# Mutating a minibinder against Synechococcus MsrB

The target is peptide methionine sulfoxide reductase MsrB from Synechococcus sp.

Target sequence: MDRTIDDPVEASENDWRSKLTPEQFRITREGGTERAFTGAYWNHKGDGMYRCICCGAELFRSDRKFDSGTGWPSFWEGVNPEAIRTIQDVSHGMVRTEIRCAKCDSHLGHVFQDSPTPTGLRYCVNSASLDFKDKT

Starting binder sequence: GIKYSIEIKLPLYEDPDDAEKVLVFKDEKDEWFLNPKGEFYVKMDIEDMLKKAYENYKYLSENSPNSELYRKKAEYVKEALEKFREFKKKVQ

Here is the predicted structure of the unmutated complex.
């Protein structure tokens, strides 16, 4: 099985680095987590669509958003089953399920099965990974 | 303008890092704000947010495999809520 020797991640990474703010890049491409209460959307109440900041793919609808009190935007369901990709994360001695944009692999945050929501799920998402578009 | 302010301690990270001090203030128009970083201010119902945060972290401390982490976060938020309630009484 052939693998390219050149690393296309580095070429794509340079494109993303020029397109995103340093904080957006750190979070979406390097897997960072924004500081609670500092993001644009943890208390945002607008009616519309939360899209991937990197590629523009639709990720979460506003009517699936709820106030978790954690300082990060929280959703109980993605826009559809194919929009969000999940990966097991065992970093820092914890077992968590990382969520990423299925289209461009942007890090979004984590999903938990620990909340009294309609799905039982809590998608805990970095605001820096999202771009809100008002439905009007 | 800031009319009154107080520092509270909040869990600001997913990891087991320590909670950090943030500023809560009431402006000249009697609206409440949180300042979690630098010059960044967020208008909000501080008490309601702290209550929801406490209820969430308490629930997680009882229902998550990461119970000790969430117990610590719940305690930080409980202390912040108590401190804010005392402050709110003083400045109302």
């Amino acid at each position: 099985m052939d693998r390219t020797i050149d690393d296309p991640v580095e070429a794509s990474e340079n494109d993303w680095r020029s397109k995103l703010t340093p904080e957006q890049f750190r979070i979406t491409r390097e897997g960072g987590t924004e500081r609670a209460f500092t993001g644009a959307y943890w208390n945002h109440k607008g009616d519309g669509m939360y899209r991937c900041i990197c590629c523009g793919a639709e990720l979460f609808r506003s009517d699936r958003k709820f106030d978790s009190g954690t300082g990060w935007p929280s959703f109980w369901e993605g826009v559809n089953p194919e929009a969000i990709r999940t990966i097991q994360d065992v970093s820092h001695g914890m077992v968590r399920t990382e969520i990423r944009c299925a289209k461009c692999d942007s890090h979004l945050g984590h999903v938990f099965q620990d909340s009294p929501t309609p799905t039982g799920l809590r998608y805990c998402v970095n605001s820096a990974s999202l771009d809100f578009k008002d439905k009007t | 303008g800031i009319k009154y302010s107080i520092e509270i301690k909040l869990p600001l990270y997913e990891d087991p890092d320590d909670a950090e001090k943030v500023l809560v203030f009431k402006d000249e128009k009697d609206e409440w704000f949180l300042n979690p970083k630098g010059e960044f201010y967020v208008k909000m119902d501080i008490e309601d947010m702290l209550k929801k945060a406490y209820e969430n972290y308490k629930y997680l401390s009882e229902n998550s495999p990461n119970s000790e982490l969430y117990r610590k976060k719940a305690e930080y938020v409980k202390e912040a809520l108590e401190k804010f309630r005392e402050f709110k009484k003083k400045v109302q």

All structures and effects on binding described here are computational predictions, not measurements.

## 1. L12->D + Y13->W

Binder loop residue L12 lies against target R35, A36 and F37 and shares a backbone hydrogen bond with A36, while its neighbour Y13 hydrogen-bonds to R35. With L12->D + Y13->W, predicted binding worsens, and the starting sequence remains the working design. The candidate cannot be placed reliably on the target. A carboxylate probably suits the nonpolar surface of A36 and F37 poorly, though the bulky tryptophan may contribute.

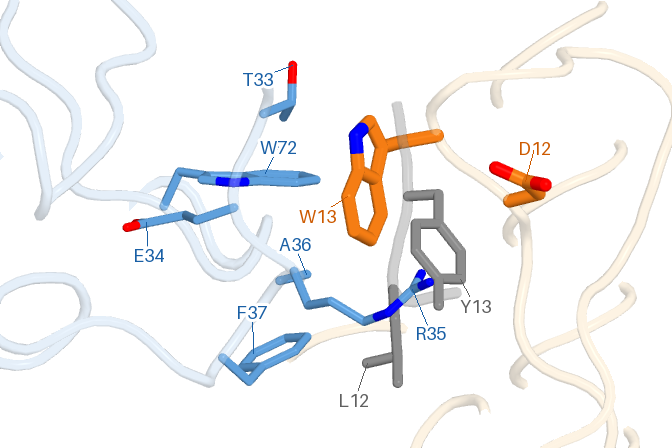
L12->D + Y13->W near target R35, A36 and F37, with old side chains gray, new ones orange and target residues blue. Dashes in these pictures mark polar contacts in a single prediction; some don't hold up in repeat predictions, and the text doesn't count them.

## 2. P36->V + K37->D

Binder strand residue P36 contacts target F37 and T38 and hydrogen-bonds through its backbone to R35, which binder K37 only grazes. P36->V + K37->D is predicted to outperform the working design and is carried forward. V36 keeps the T38 contact, D37 forms a salt bridge with R35, and binder D15 reaches target H92. Replacing a positive charge beside an arginine with a negative one plausibly helps, although the two mutations are not separated.

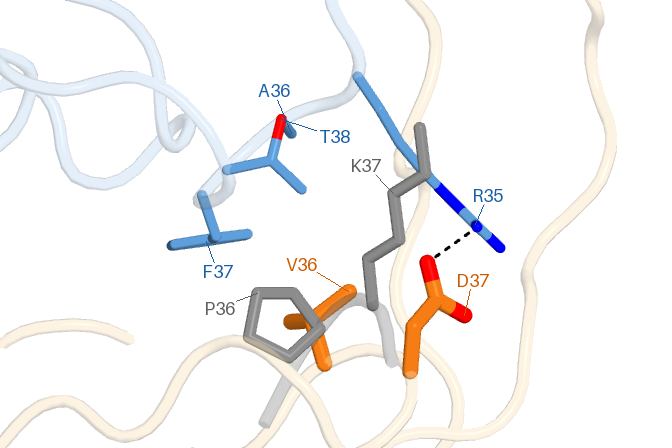
P36->V + K37->D beside target R35, F37 and T38.

## 3. D15->N + V36->T

Binder D15 rests on target H92, and binder V36 on target T38. With D15->N + V36->T, the binder is expected to hold the target about as firmly, and neither mutation is kept. N15 has no stable partner, while T36 retains T38 and adds a backbone hydrogen bond to target R35. New helix contacts may offset the loss of the D37 salt bridge and some packing on target F37.

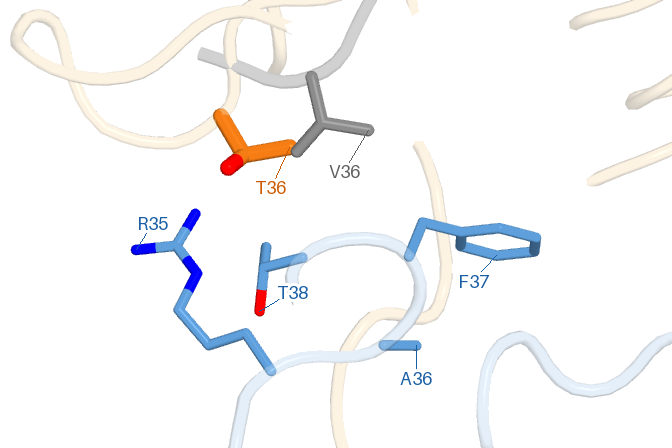
V36->T beside target R35, F37 and T38.

## 4. E14->A + D15->Y

In the binder loop, E14 skims target W72, M94, R96 and F112, and D15 touches target H92. The modelled interface for E14->A + D15->Y is likely equal to that of the working design, which stands. The A14 backbone hydrogen-bonds to R96, and Y15 keeps H92 while bonding to target T33. These gains may be cancelled by lost salt bridges to target R35 and D67.

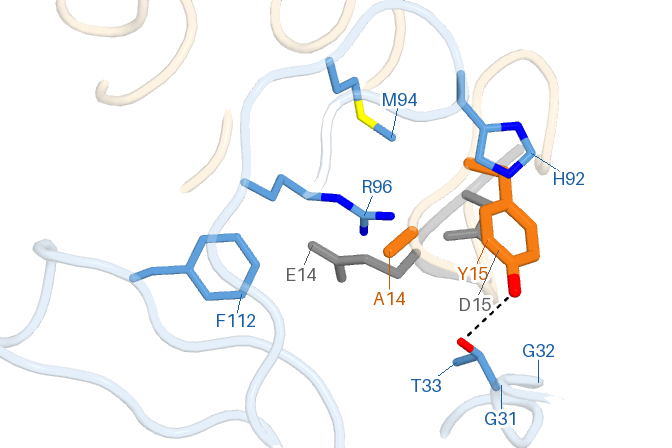
E14->A + D15->Y near target T33, H92 and R96.

## 5. M49->F + N56->R

On the binder's first helix, M49 contacts target F37, and N56 lightly brushes target S68, T70, S115 and R122. Computed binding weakens with M49->F + N56->R, so the pair is dropped. F49 still meets F37. R56 hydrogen-bonds to S68 and S115 and pairs with target D114, but also sits close to R122. Repulsion between the arginines, along with a lost salt bridge from binder K52 to target D67, may outweigh the new bonds.

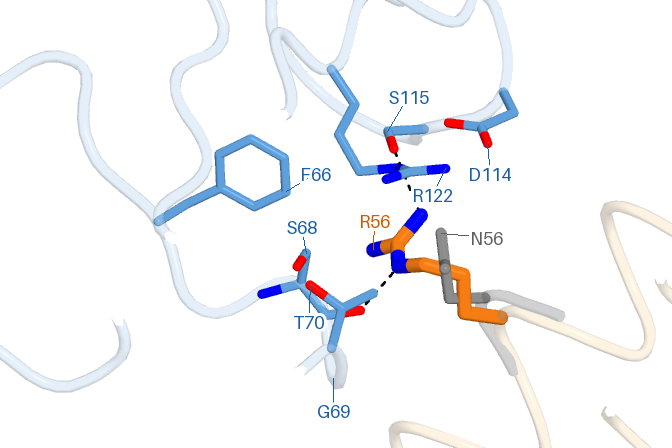
N56->R among target S68, D114, S115 and R122.

## 6. L12->E + E14->M + F40->H

Binder L12 sits against the target's R35–F37 stretch, binder E14 makes only glancing contacts, and binder F40 leans on target T38. L12->E + E14->M + F40->H underperforms the working design in the prediction and is set aside. No dependable binding pose emerges. As in candidate 1, an acid replaces L12, suggesting that this site needs a nonpolar side chain, though neither candidate isolates it.

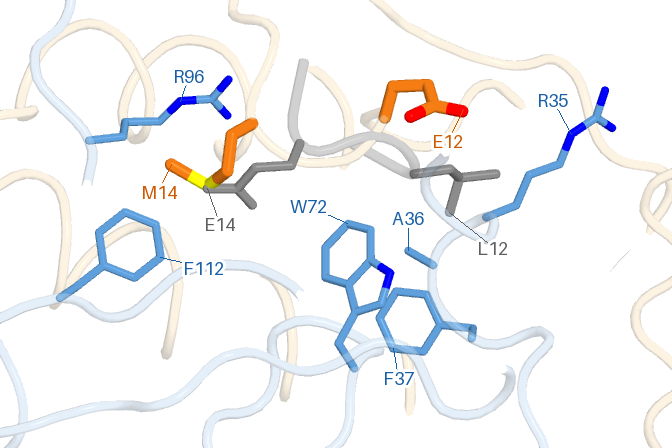
L12->E + E14->M near target R35, F37, W72 and R96.

## 7. E20->G + F40->K

Binder strand residues E20 and F40 respectively form a salt bridge with target R35 and touch target T38. With E20->G + F40->K, the modelled binder holds on about as firmly, and the working design is unchanged. G20 has no lasting contact, whereas K40 hydrogen-bonds to the T38 backbone. Added helix contacts with target G69, T70 and R122 may compensate for the missing salt bridge.

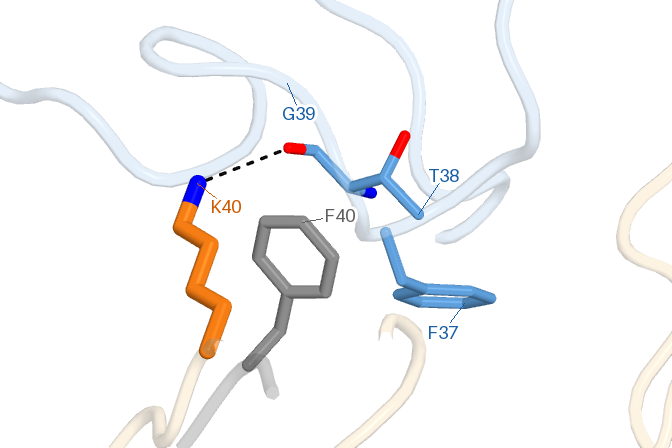
F40->K beside target F37, T38 and G39.

## 8. Y13->D + M44->L

Binder loop residues Y13 and M44 lie against target R35 and W42, respectively. The predicted interface for Y13->D + M44->L is better, and this candidate becomes the working design. D13 makes a salt bridge with R35, L44 stays on W42, and binder M49 joins it there. Both charge pairing at the arginine and closer nonpolar packing around the tryptophan could contribute.

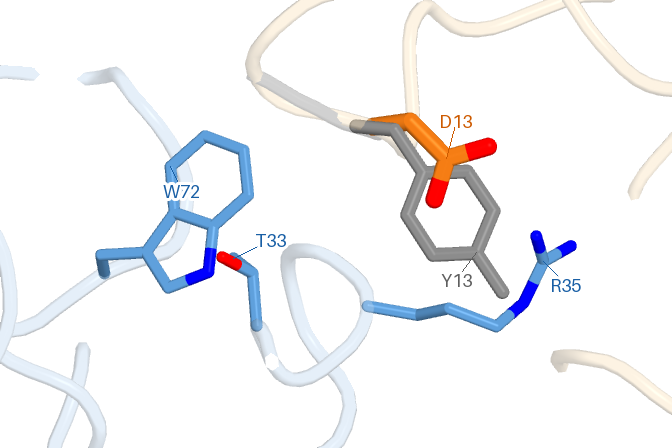
Y13->D near target T33, R35 and W72.

## 9. E20->Y + L34->W

Binder E20 pairs with target R35, and binder strand residue L34 contacts target F37. Predicted binding worsens sharply with E20->Y + L34->W, and both are discarded. The binder's placement becomes uncertain, so new contacts cannot be trusted. Because candidate 7 tolerates losing E20, the likelier problem is that one or both large aromatic side chains do not fit.

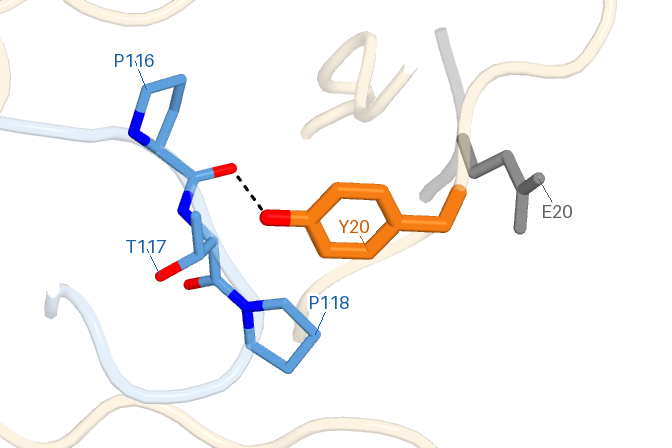
E20->Y with target P116, T117 and P118, the old binder overlaid on the new pose.

## 10. L60->T + Y70->D

On the binder's helices, L60 touches target D114 and R122, and Y70 hydrogen-bonds to that same arginine. L60->T + Y70->D is computed to outperform the working design and replaces it. T60 settles against target F112, which D70 scarcely reaches, and binder V36 and V42 gain contacts with target F37 and W42. A small polar residue at position 60 may suit these partly charged surroundings better than leucine.

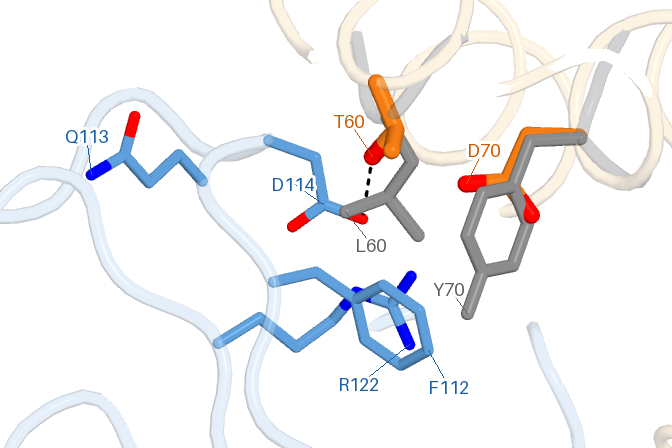
L60->T + Y70->D near target F112, D114 and R122, the old binder overlaid on the new pose.

## 11. L34->V + L69->D

Binder L34 contacts target F37, and L69, on the binder's second helix, contacts target M94. With L34->V + L69->D, the binder is predicted to hold the target far less firmly, and the candidate is rejected. D69 keeps M94 and gains a salt bridge with target R96, but V34 no longer reaches F37. Binder L10 and L44 also leave target F37 and W42. The new charge pair apparently cannot replace this hydrophobic packing.

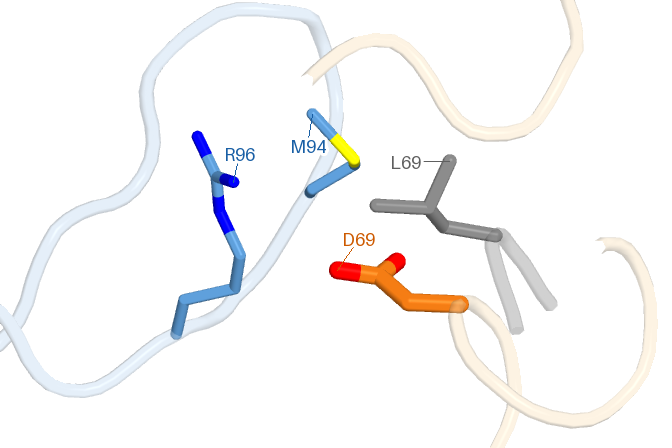
L69->D beside target M94 and R96.

## 12. P16->G + A53->M

Binder P16 has no steady partner, while binder helix residue A53 sits against target G69 and shares a backbone hydrogen bond with target S68. The computed interface for P16->G + A53->M is worse, so the working design stays. M53 touches G69 and target F37, but binder L10 and V36 lose F37. Methionine may crowd a site sized for alanine, and glycine may also loosen the binder loop.

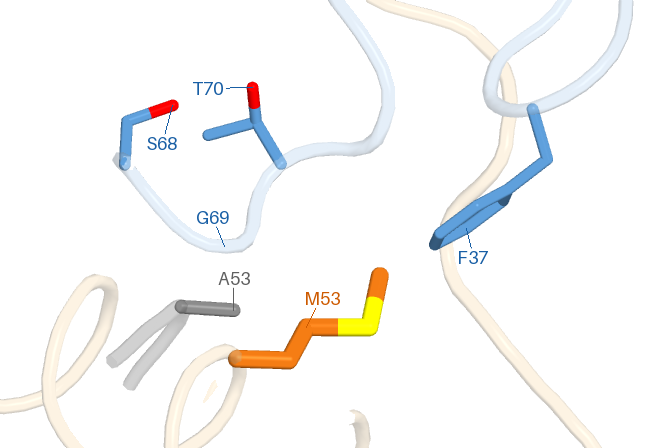
A53->M near target F37, S68 and G69.

## 13. D13->Q + F40->Q

Binder D13 now only grazes target W72, and binder F40 rests on target T38. Predicted binding holds with D13->Q + F40->Q, which is not adopted. Both glutamines make only faint contacts. Binder D37 loses its salt bridge, while binder V36 and T60 gain hydrogen bonds to target R35 and S115. Neither replaced side chain seems essential here.

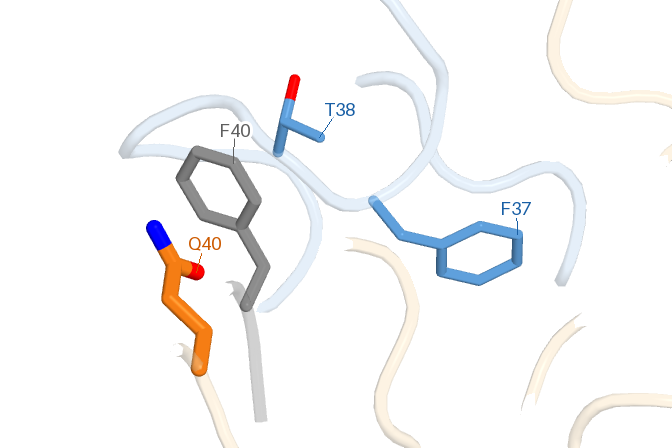
F40->Q beside target F37 and T38.

## 14. L44->T + T60->L

Binder L44 contacts target W42, and binder T60 contacts target F112. L44->T + T60->L is expected to underperform the working design and is not retained. Both new residues keep the same partners, so the contacts explain little. The result agrees with candidate 10 in suggesting threonine over leucine at position 60, although T44 also offers W42 less nonpolar surface.

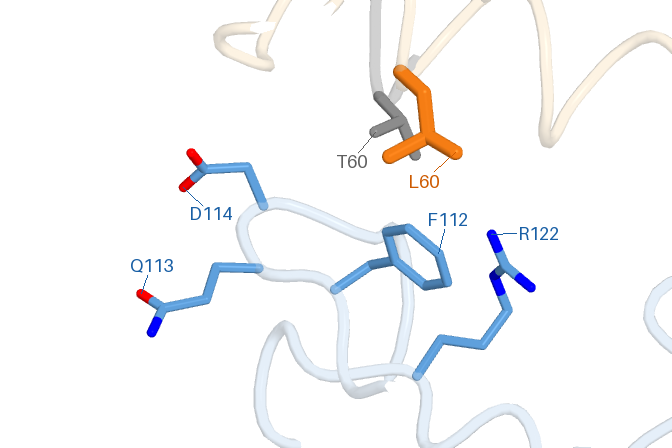
T60->L near target F112, D114 and R122.

## 15. T60->L + D70->Y + K73->M

Binder T60 lies on target F112, which binder D70 only brushes, and binder K73 makes no stable contact. With T60->L + D70->Y + K73->M, the modelled binder holds less firmly, and the working design stands. L60 keeps F112, Y70 skims it, and M73 remains unengaged. Binder A53 and N56 lose their hydrogen bonds to target S68, suggesting a shifted helix. Leucine at position 60 is again a suspect.

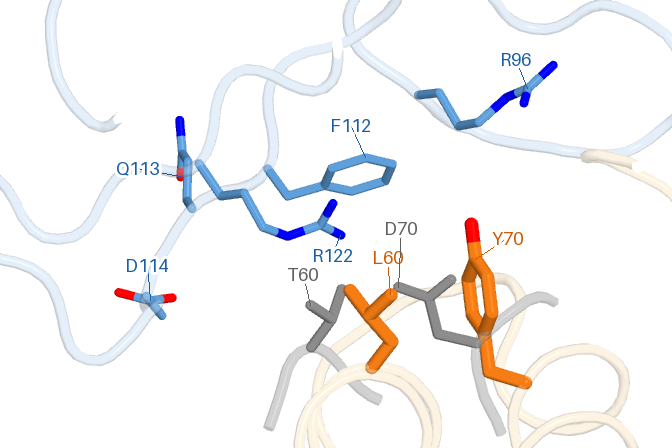
T60->L + D70->Y near target R96, F112 and R122.

## 16. L12->F + D37->E + F40->K

Binder L12 nestles against target R35, A36 and F37, binder D37 pairs with R35, and binder F40 touches target T38. The predicted interface for L12->F + D37->E + F40->K is far worse, and the set is dropped. F12 keeps its neighbours but loses the backbone hydrogen bond to A36, E37 makes no salt bridge, and K40 has no steady partner. Since candidate 7 tolerates K40, the larger side chains at positions 12 and 37 are likelier causes.

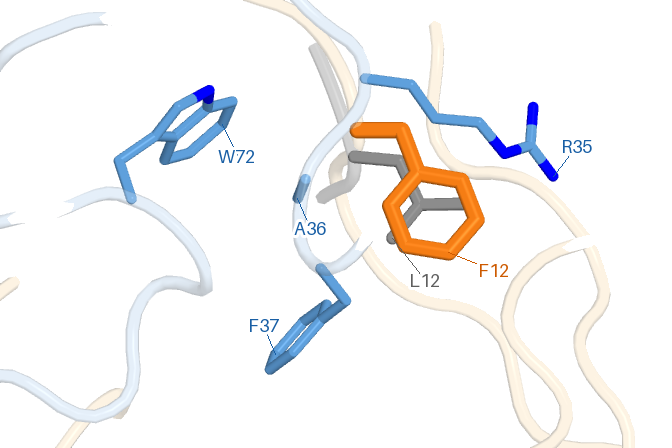
L12->F beside target R35, A36 and F37.

## 17. P16->E + E68->S + D70->Y

Binder P16 and E68 have no persistent target contacts, and binder D70 hardly reaches target F112. Predicted binding improves with P16->E + E68->S + D70->Y, and all three are carried forward. E16 and S68 stay unengaged, while Y70 lies against F112 and binder N56 gains a hydrogen bond to target R122. Aromatic packing may help, but Y70 also appears in weaker designs alongside L60. Its benefit may depend on T60, or the other mutations may act indirectly.

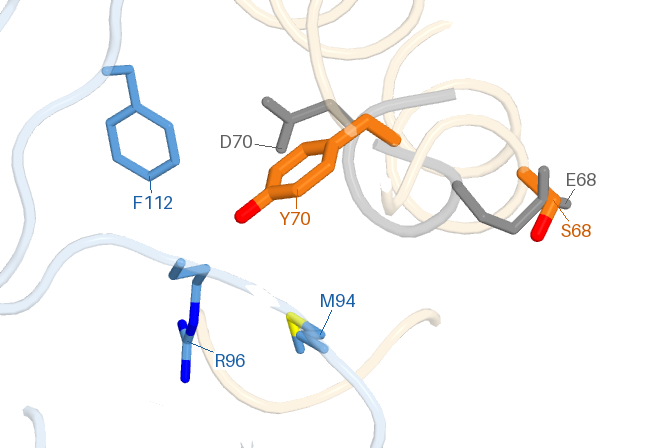
E68->S + D70->Y near target M94, R96 and F112.

## 18. E31->D + F40->K + N56->F

Binder E31 has no stable contact, binder F40 touches target T38, and binder N56 hydrogen-bonds to target R122 and the backbone of target S68. E31->D + F40->K + N56->F is predicted to underperform the working design and is not kept. D31 remains unengaged, K40 grazes target G39, and F56 lies against target S68, T70 and R122. Phenylalanine cannot make asparagine's side-chain hydrogen bonds, a plausible reason for the decline.

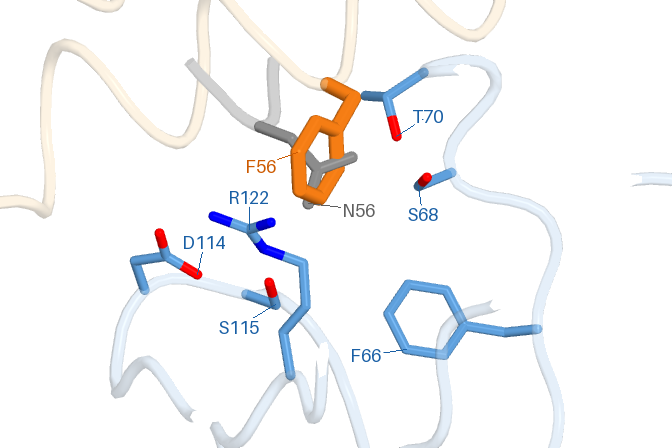
N56->F among target S68, T70 and R122.

## Final design and target preferences

Candidate 17 is the best design, with a confidently modelled interface and far better predicted binding than the start. It carries Y13->D + P16->E + P36->V + K37->D + M44->L + L60->T + E68->S, with position 70 back to its original tyrosine.

Final binder sequence: GIKYSIEIKLPLDEDEDDAEKVLVFKDEKDEWFLNVDGEFYVKLDIEDMLKKAYENYKYTSENSPNSSLYRKKAEYVKEALEKFREFKKKVQ

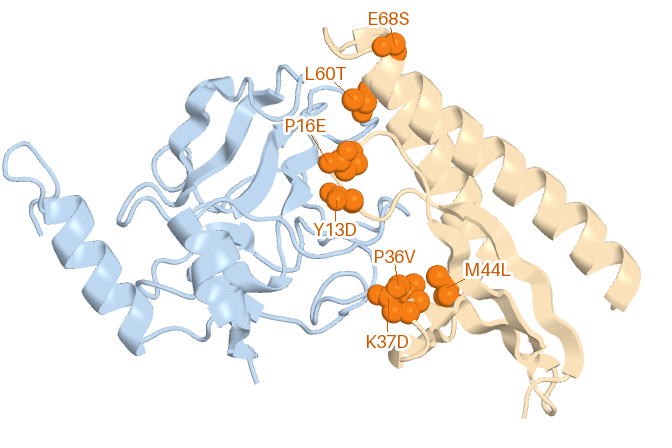
The final complex, with the target pale blue, the binder pale orange and side chains that differ from the start as orange spheres.

Because every candidate combines mutations, preferences at single positions are inferences. The predictions favor nonpolar side chains of moderate size around target F37, supplied by binder L10, L12, L34, V36 and M49, with L12 also bonding to the target A36 backbone. Binder V42 and L44 similarly cover target W42. Acids suit the nearby arginines: binder E20 and D37 pair with target R35, and binder E14 and D15 with target R96, although positions 14, 15 and 20 tolerate some substitution, as do 13 and 40.

Along the binder helices, the predictions favor a small A53 against target G69, a neutral hydrogen-bonding N56 between target S68 and R122, and T60 bonding to target D114 and R122, with Y70 joining it on target F112. They disfavor acids or a larger ring at position 12, a larger or smaller replacement for L34, extra length at 37 or 53, arginine or phenylalanine at 56, and leucine at 60.